User: The target is a bacterial protein of the polyketide cyclase / dehydrase and lipid transport family. The site combines a strand edge, a greasy helical surface and many charged side chains. How does a 77-residue minibinder satisfy backbone hydrogen bonds, cover nonpolar groups and accommodate charges all at once?

Target sequence: MAKAKLKISLPCSVSALWRVVTDNENSGWRSDLSRIEVLDERRFVEYTAKGYPTFFTITALEPCKRYAFDMENGNMKGRWEGLFSEEDGQAVLTFTEEAAPKKFFMRAFIGPYLKKQQARYAADLEKELMKEK

Starting binder: GRVRIYPLNENGENFGEVPSDKDDNGLNDISVPTLKSLLKMAKAIAKALKEAGADPEDIDFFENMVDILEEAIAEAQ

Predicted starting complex, target first:
């Protein structure tokens, strides 16, 4: 099980941050995705540029406080939790991602993978929330 | 206002703020020797999987991993 944790602080409202993070109808701000398919209120699928799916099940949806889900694809199984708050007039998201590989030869690479994906997600989020300023 | 990014360890302790105007590959806490070792392994695995005609999704994972590790090494040097 590999884990990565990141805290990001942005000069926006917590509501604005929450809306961007939880809007599974819009994948346009994500640089790693070609599309998102909403299956129902609790489940959605993210697709990479090459069309590989990751299946998500929402496990917590507490407006402007906590968003969490389980996820699974052909390579790994994991979970994500995001905690929303405000510090010094800025919106704060602290998020943790944990994943385990489905294949033993991937074990050494899950940690680096999670860290890179987290950094990409943070950069995409910054770009989306700052473009309207 | 400023965007501020704080990579955290498993205990929630940050090891430095990353300014929003800096390239951040997320791998700054991994030594260059370790990154190079992982890169060598990822290339070998990707090659072996291609030669074996393995699942395209597995091959894709390692090809992307090669790119990630090469970027991280370049930014660390």
């Amino acid at each position: 099980m590999a884990k990565a944790k990141l805290k990001i602080s942005l000069p926006c409202s917590v509501s604005a941050l929450w809306r961007v993070v939880t809007d599974n109808e819009n994948s346009g701000w994500r640089s790693d995705l070609s599309r998102i398919e909403v299956l129902d209120e609790r489940r959605f699928v993210e697709y990479t540029a090459k069309g590989y799916p990751t299946f998500f099940t929402i496990t917590a949806l507490e407006p402007c406080k906590r968003y969490a889900f389980d996820m699974e694809n052909g390579n790994m199984k994991g979970r994500w939790e995001g905690l929303f708050s405000e510090e010094d007039g800025q919106a704060v998201l602290t998020f943790t991602e944990e994943a385990a590989p489905k294949k033993f030869f991937m074990r050494a690479f899950i940690g680096p993978y999670l860290k890179k994906q987290q950094a990409r997600y943070a950069a995409d989020l910054e770009k989306e929330l700052m473009k309207e300023k | 206002g400023r965007v501020r990014i704080y990579p955290l360890n498993e205990n929630g302790e940050n090891f430095g703020e990353v300014p929003s105007d800096k390239d951040d590959n997320g791998l700054n806490d991994i030594s260059v020797p370790t990154l190079k070792s992982l890169l060598k392994m990822a290339k070998a695995i990707a090659k072996a999987l291609k030669e074996a005609g393995a699942d395209p999704e597995d091959i894709d994972f390692f090809e992307n991993m090669v790119d990630i590790l090469e970027e991280a090494i370049a930014e660390a040097q």

Reply: All structures and binding changes here are computed, and none is confirmed by measurement. The binder's strand pairs with the target's, with binder R4, Y6 and L8 making backbone hydrogen bonds to target S9, K7 and K5. The binder's two helices cover target F105, M106, F109 and Y113, while its acidic side chains meet target lysines around the rim. Each trial makes replacements in the best binder so far, the parent sequence, and is compared with it.

User: Say we engineer F61E+E71R into the binder. Gain, loss, or no real change in binding?

Reply: A large predicted loss. Both positions are in the second helix. Binder F61 nestles among target N75, M76, M106, F109, I110 and Y113, and binder E71 forms a salt bridge with target K116. The variant cannot be placed reliably on the target, so its contacts are unknown. Burying a carboxylate in a greasy hollow and facing a lysine with arginine could both be costly, but this trial cannot separate them.

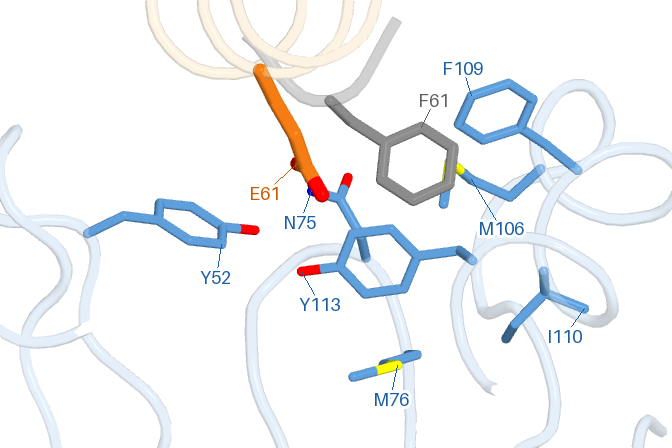
F61E beside target N75, M76, M106, F109, I110 and Y113, with the old side chain gray, the new one orange and target residues blue. Dashes in these pictures mark polar contacts in a single prediction; some don't hold up in repeat predictions, and the text doesn't count them.

User: If we make M41V, do we lose affinity?

Reply: No, predicted affinity is about the same. Methionine and valine both touch target F109 from this spot in the first helix, so the smaller hydrophobic group seems sufficient. With no clear advantage, it is not carried forward.

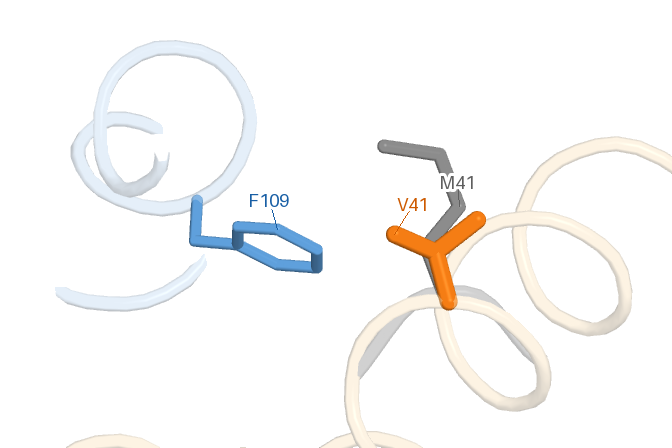
M41V beside target F109.

User: Is L8F likely to be harmful to binding?

Reply: No, it is predicted to be beneficial. On the binder's strand, phenylalanine keeps leucine's backbone hydrogen bond to target K5 and lies against the same target K5, L6 and K7. Binder P7 loses its contact with target L6, so the contacts alone do not explain the gain. A broad ring may cover this stretch more fully. L8F enters the parent sequence.

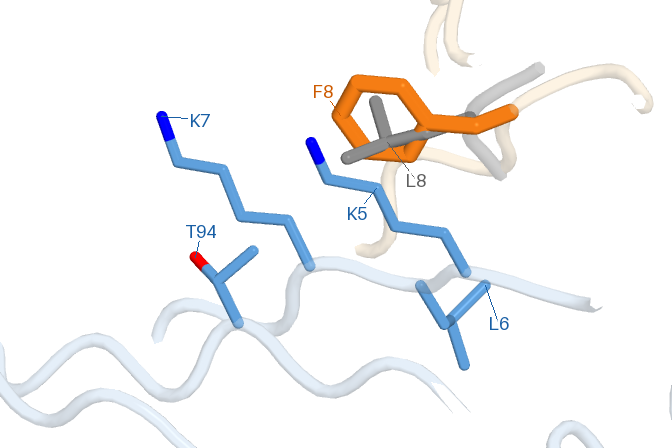
L8F with target K5, L6, K7 and T94.

User: Answer with up, down, or flat: how does I5S+D60E affect binding?

Reply: Down, in the prediction. Binder I5 rests against target L6 and I8, whereas serine finds no lasting partner. In the second helix, E60 keeps the aspartate's salt bridge to target K50 and its contact with target Y52. The binder shifts, separating its R2 from target Q90 and its V3 from target L10 and E126. That suggests serine is too small to support the strand, though neither replacement is tested alone. Neither is kept.

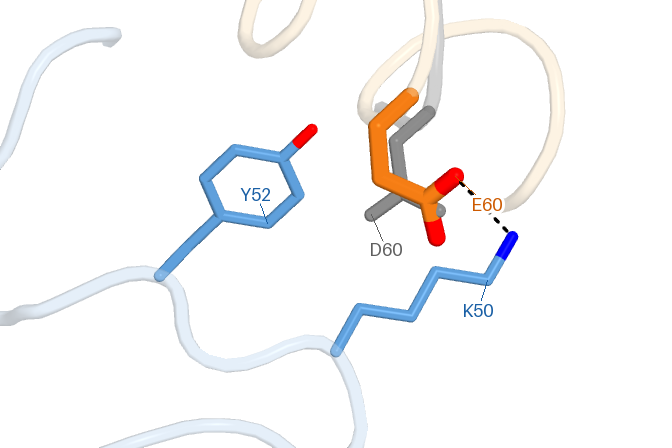
D60E with target K50 and Y52.

User: Does D24K favor binding or disfavor it?

Reply: Neither, the prediction suggests. This loop aspartate only grazes target A119, and lysine only grazes target K116 and A119. The side chain is probably too loosely engaged for a charge reversal to matter. The parent sequence keeps D24.

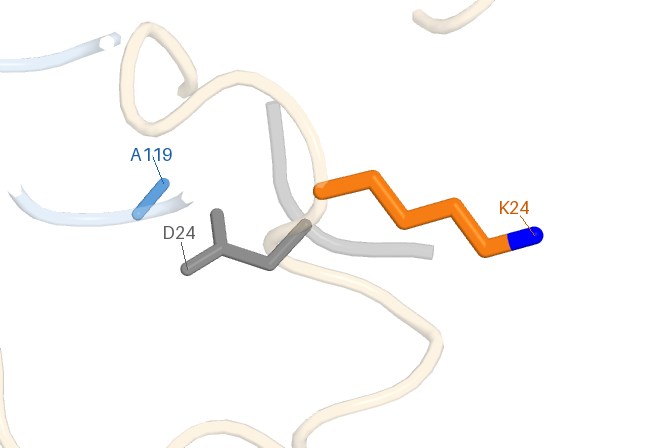
D24K near target A119.

User: Is binding preserved, improved, or reduced following N25S?

Reply: Preserved, as modelled. Asparagine and serine both sit at the fringe of the interface, brushing target K115, K116 and A119 from the same loop. One small polar group appears to serve as well as another, and the parent sequence stays unchanged.

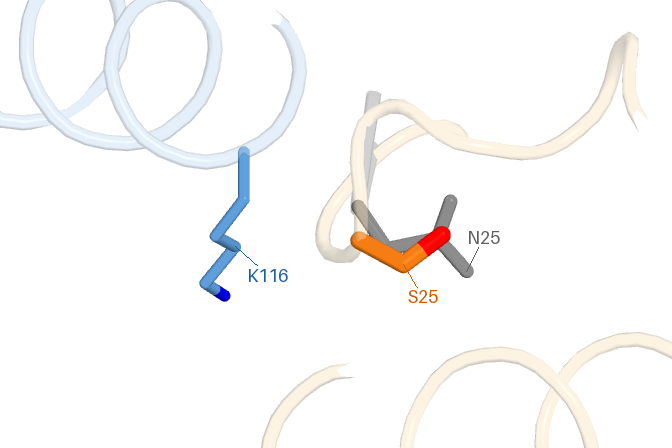
N25S near target K116.

User: Say we introduce D29Y+E57F. Gain, loss, or no real change?

Reply: A predicted loss. Binder loop residue D29 pairs with target K115, but tyrosine holds no stable contact. In the second helix, E57 touches target Y52 and hydrogen-bonds to the backbone of target G74. Phenylalanine spreads over target Y52, N73, G74 and N75 without that bond. Binder L27 also loses target K115, and binder D58 and F61 lose target N75. The added aromatic surface apparently fails to repay the lost interactions, and the pair is dropped.

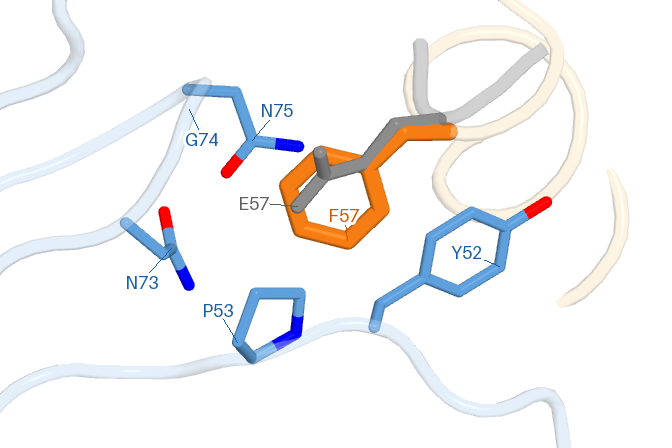
E57F with target Y52, P53, N73, G74 and N75.

User: If we make A42M+D58Y, do we lose affinity?

Reply: Yes, predicted affinity falls sharply. Binder A42, in the first helix, sits against target F109. Binder D58, in the second, forms a salt bridge with target K103, hydrogen-bonds to target N75 and touches target M106. No trustworthy bound arrangement emerges for the variant. Crowding by methionine, loss of the aspartate's polar partners, or both could be responsible. The parent sequence stands.

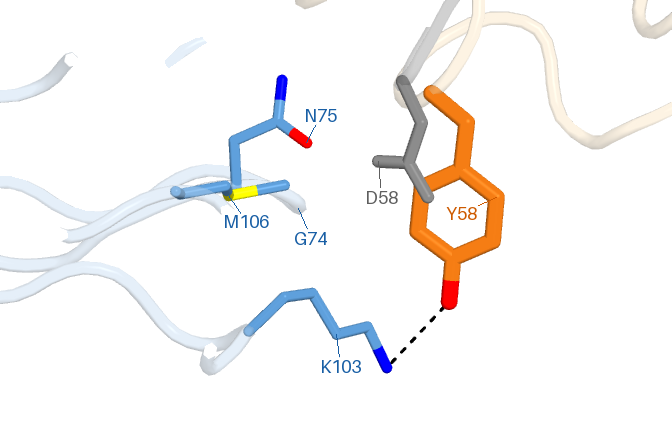
D58Y with target G74, N75, K103 and M106.

User: Is M65F+E71F likely to be harmful?

Reply: Yes, it is expected to be very harmful. In the second helix, M65 contacts target F109 and Y113, and phenylalanine adds target P112. Binder F71 lies against target R120, giving up the glutamate's salt bridge to target K116. The binder moves, and although its strand finds new neighbors, its R2 leaves target Q90 and its V3 leaves target L10 and E126. Extra bulk on the helix may thus disturb the far end of the interface. Neither replacement is kept.

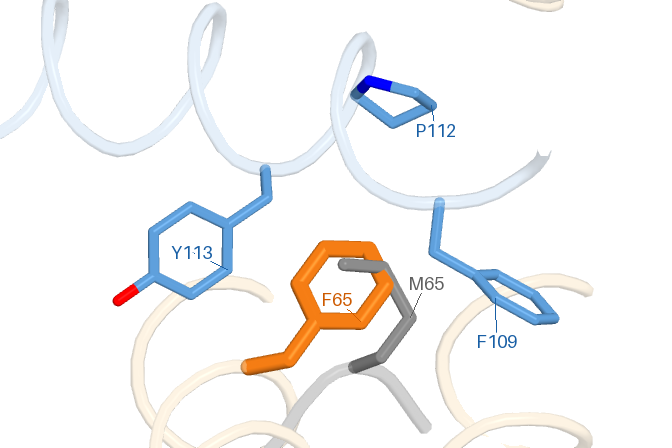
M65F with target F109, P112 and Y113.

User: Up, down, or flat: what does I5V+F61N do to binding?

Reply: Far down, by prediction. The variant has no dependable placement from which to read contacts. Valine shortens the strand side chain that meets target L6 and I8, while asparagine removes the ring from the hollow around target M106, F109 and Y113. Both variants with a polar residue at binder position 61 fare badly, suggesting a need for hydrophobic bulk, but each carries a second replacement. The parent sequence is unchanged.

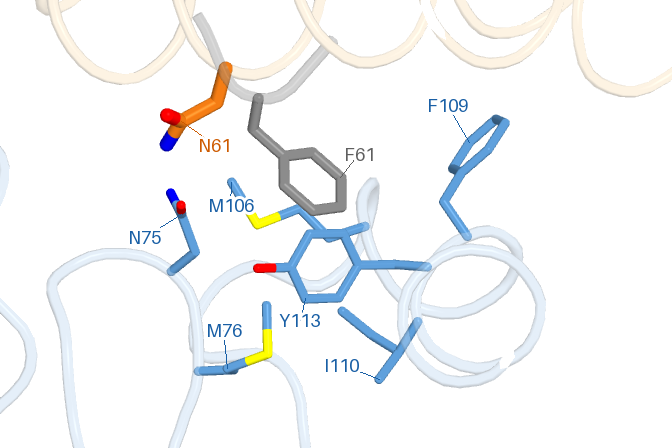
F61N, with the variant laid onto the earlier design's pose, among target N75, M76, M106, F109, I110 and Y113.

User: Does R2L+R4L favor binding or disfavor it?

Reply: It strongly disfavors it in the model. Binder R2, just before the strand, has a backbone hydrogen bond to target Q90, and binder R4 pairs with the backbone of target S9. Both bonds disappear. Binder L2 merely skims target I8 and S9, and binder L4 skims target L6, while binder V3 loses target I8, L10 and E126. Leucine can make the same backbone bonds, so the effect is presumably indirect, perhaps through how this segment settles. The arginines stay.

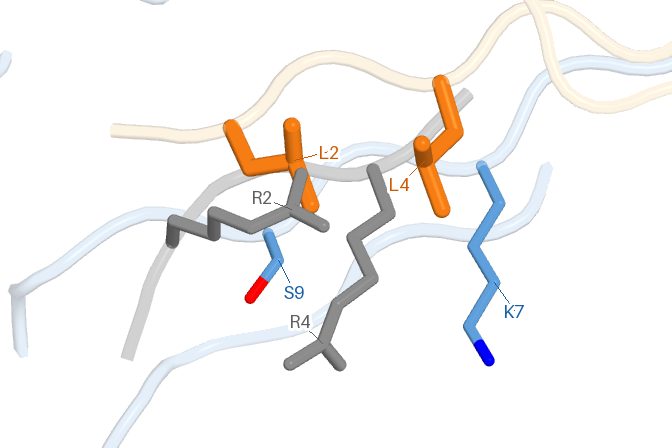
R2L+R4L near target K7 and S9, with the old binder laid onto the new pose.

User: Is binding preserved, improved, or reduced following G26Y?

Reply: Reduced, according to the prediction. The loop glycine hardly reaches target K115 and A119, whereas tyrosine settles against target L6 and A119. Those added contacts do not explain the decline. Glycine allows backbone angles that other residues resist, so the loop may be strained without it. The parent sequence retains G26.

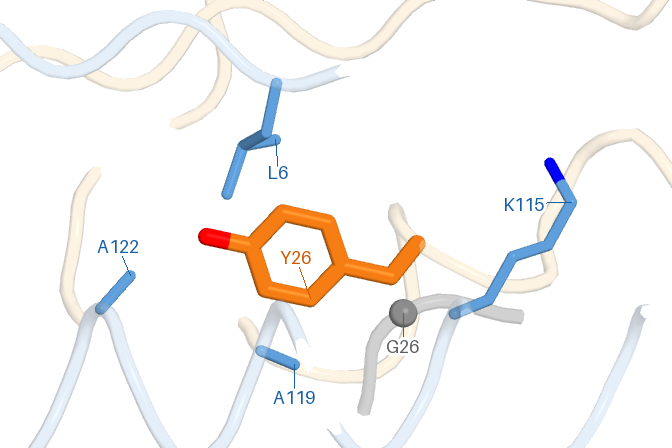
G26Y with target L6, K115, A119 and A122.

User: Say we build in E57I+M65L. Gain, loss, or no real change?

Reply: A computed loss. Binder I57 still touches target Y52 and G74, but trades the hydrogen bond to G74 for contact and a backbone hydrogen bond with target N75. Binder L65 keeps target F109 and lets go of Y113. Nearby, binder D58 loses target N75 and M106, and binder F61 loses N75 too. Branched side chains may fit this helix face less well than flexible ones, though the blame cannot be divided. Both are set aside.

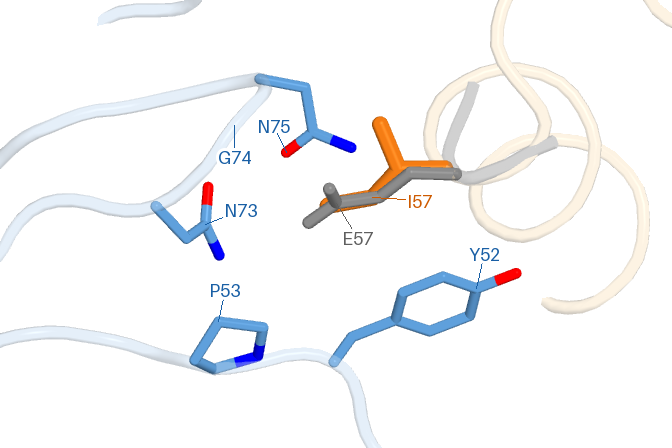
E57I with target Y52, P53, N73, G74 and N75.

User: If we make D23F+N25S, do we lose affinity?

Reply: No, we are predicted to gain it. Binder D23 has no persistent partner, while phenylalanine reaches from the loop to target L6 and A119. Binder S25 stays peripheral, like the asparagine. Binder D24 gains a backbone hydrogen bond to target K116, and binder I45 loses target F105. Since N25S alone is neutral, D23F probably supplies the benefit by covering nonpolar surface. G26Y reaches the same target residues and fares worse, so where the ring is attached seems to matter. Both replacements join the parent sequence.

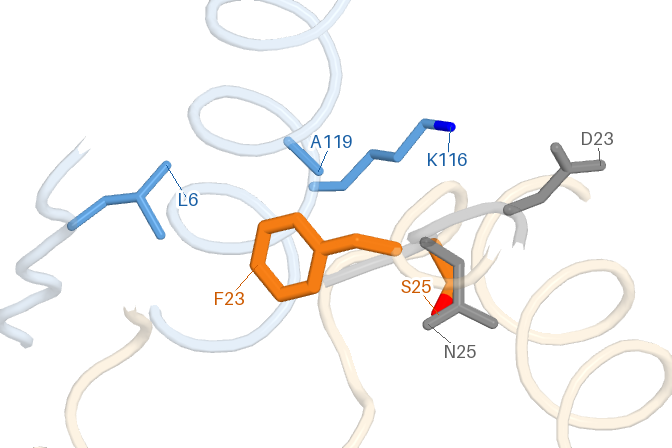
D23F+N25S with target L6, K116 and A119.

User: Is I5K+F15L likely to be harmful?

Reply: No, the prediction is beneficial. In the current parent sequence, binder I5 touches only target L6. Lysine instead runs alongside target I8 and A122 and forms a salt bridge with target E126, and binder P7 regains target L6. Binder loop position 15 has no consistent target contact with either side chain. Unlike serine, lysine offers a long hydrocarbon stem with a charged tip, a plausible explanation, although F15L could contribute indirectly. Both are carried forward.

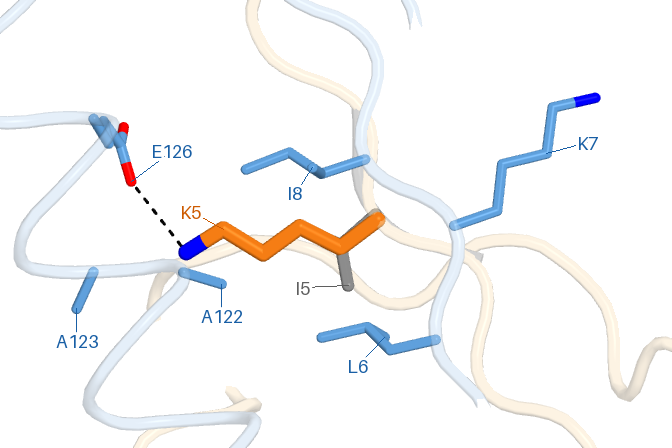
I5K with target L6, I8, A122 and E126.

User: Up, down, or flat for V3N+D60Q?

Reply: Steeply down, as computed. Binder V3, just ahead of the strand, tucks among target I8, L10, E126 and M130, and asparagine holds none of them. Binder Q60 still touches target K50 and Y52 but cannot form the salt bridge. The binder repositions, losing the hydrogen bonds from its R2 and R4 and the contact of its K5 with target I8. Binder F23 gains target A122 and binder I45 regains target F105, apparently without compensating. Losing either the nonpolar anchor or the charge pair could matter, and neither replacement is kept.

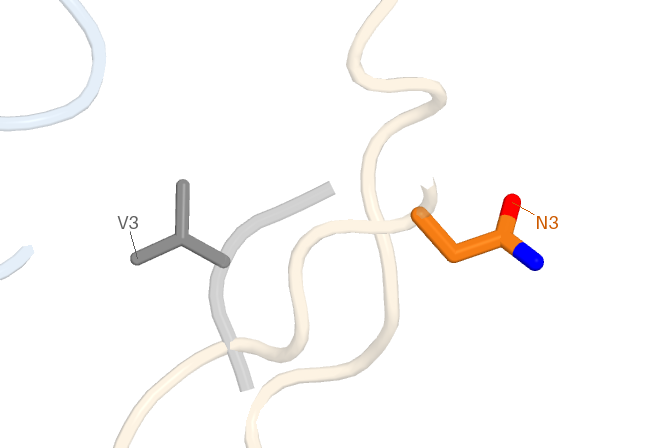
V3N, with the old binder laid onto the new pose.

User: Which design ranks highest overall?

Reply: The one carrying I5K+L8F+F15L+D23F+N25S, which is predicted to bind far better than the start and has a confidently modelled interface.

Its sequence: GRVRKYPFNENGENLGEVPSDKFDSGLNDISVPTLKSLLKMAKAIAKALKEAGADPEDIDFFENMVDILEEAIAEAQ

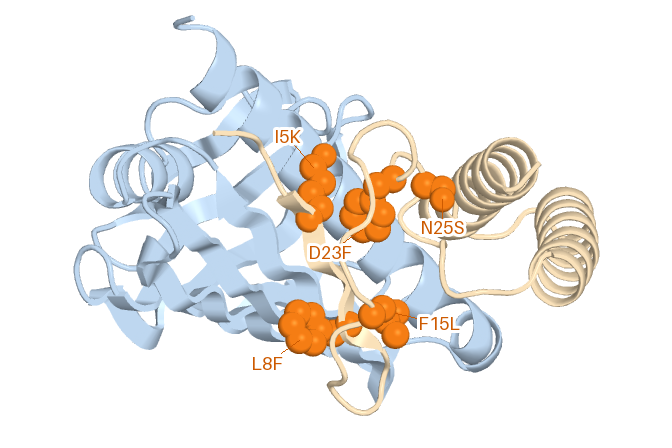
The whole final complex, with the target pale blue, the binder pale orange and side chains that differ from the start as orange spheres.

User: What does this target want from a binder?

Reply: The predictions favor a strand paired through binder positions 4, 6 and 8, with arginines retained at 2 and 4, a nonpolar V3 and an aromatic F8. They also favor a loop phenylalanine at 23 over target L6 and A119, and probably a long positive side chain at 5 reaching target E126.

On the helices, the favored design covers the patch around target F109 with binder F61, F62, M65 and a small A42. Around it, binder D29, D58, D60 and E71 pair with target K115, K103, K50 and K116, and binder E57 lies against target Y52. Much of this rests on paired replacements or modelled contacts alone, so individual contributions are uncertain. Binder positions 24, 25 and 41 tolerate the replacements tried.

The predictions argue against polar groups at binder positions 3 and 61, tyrosine in place of G26, and trading rim charges for hydrophobic bulk. Added contact seems to help only when the strand pairing and the helical patch stay in place.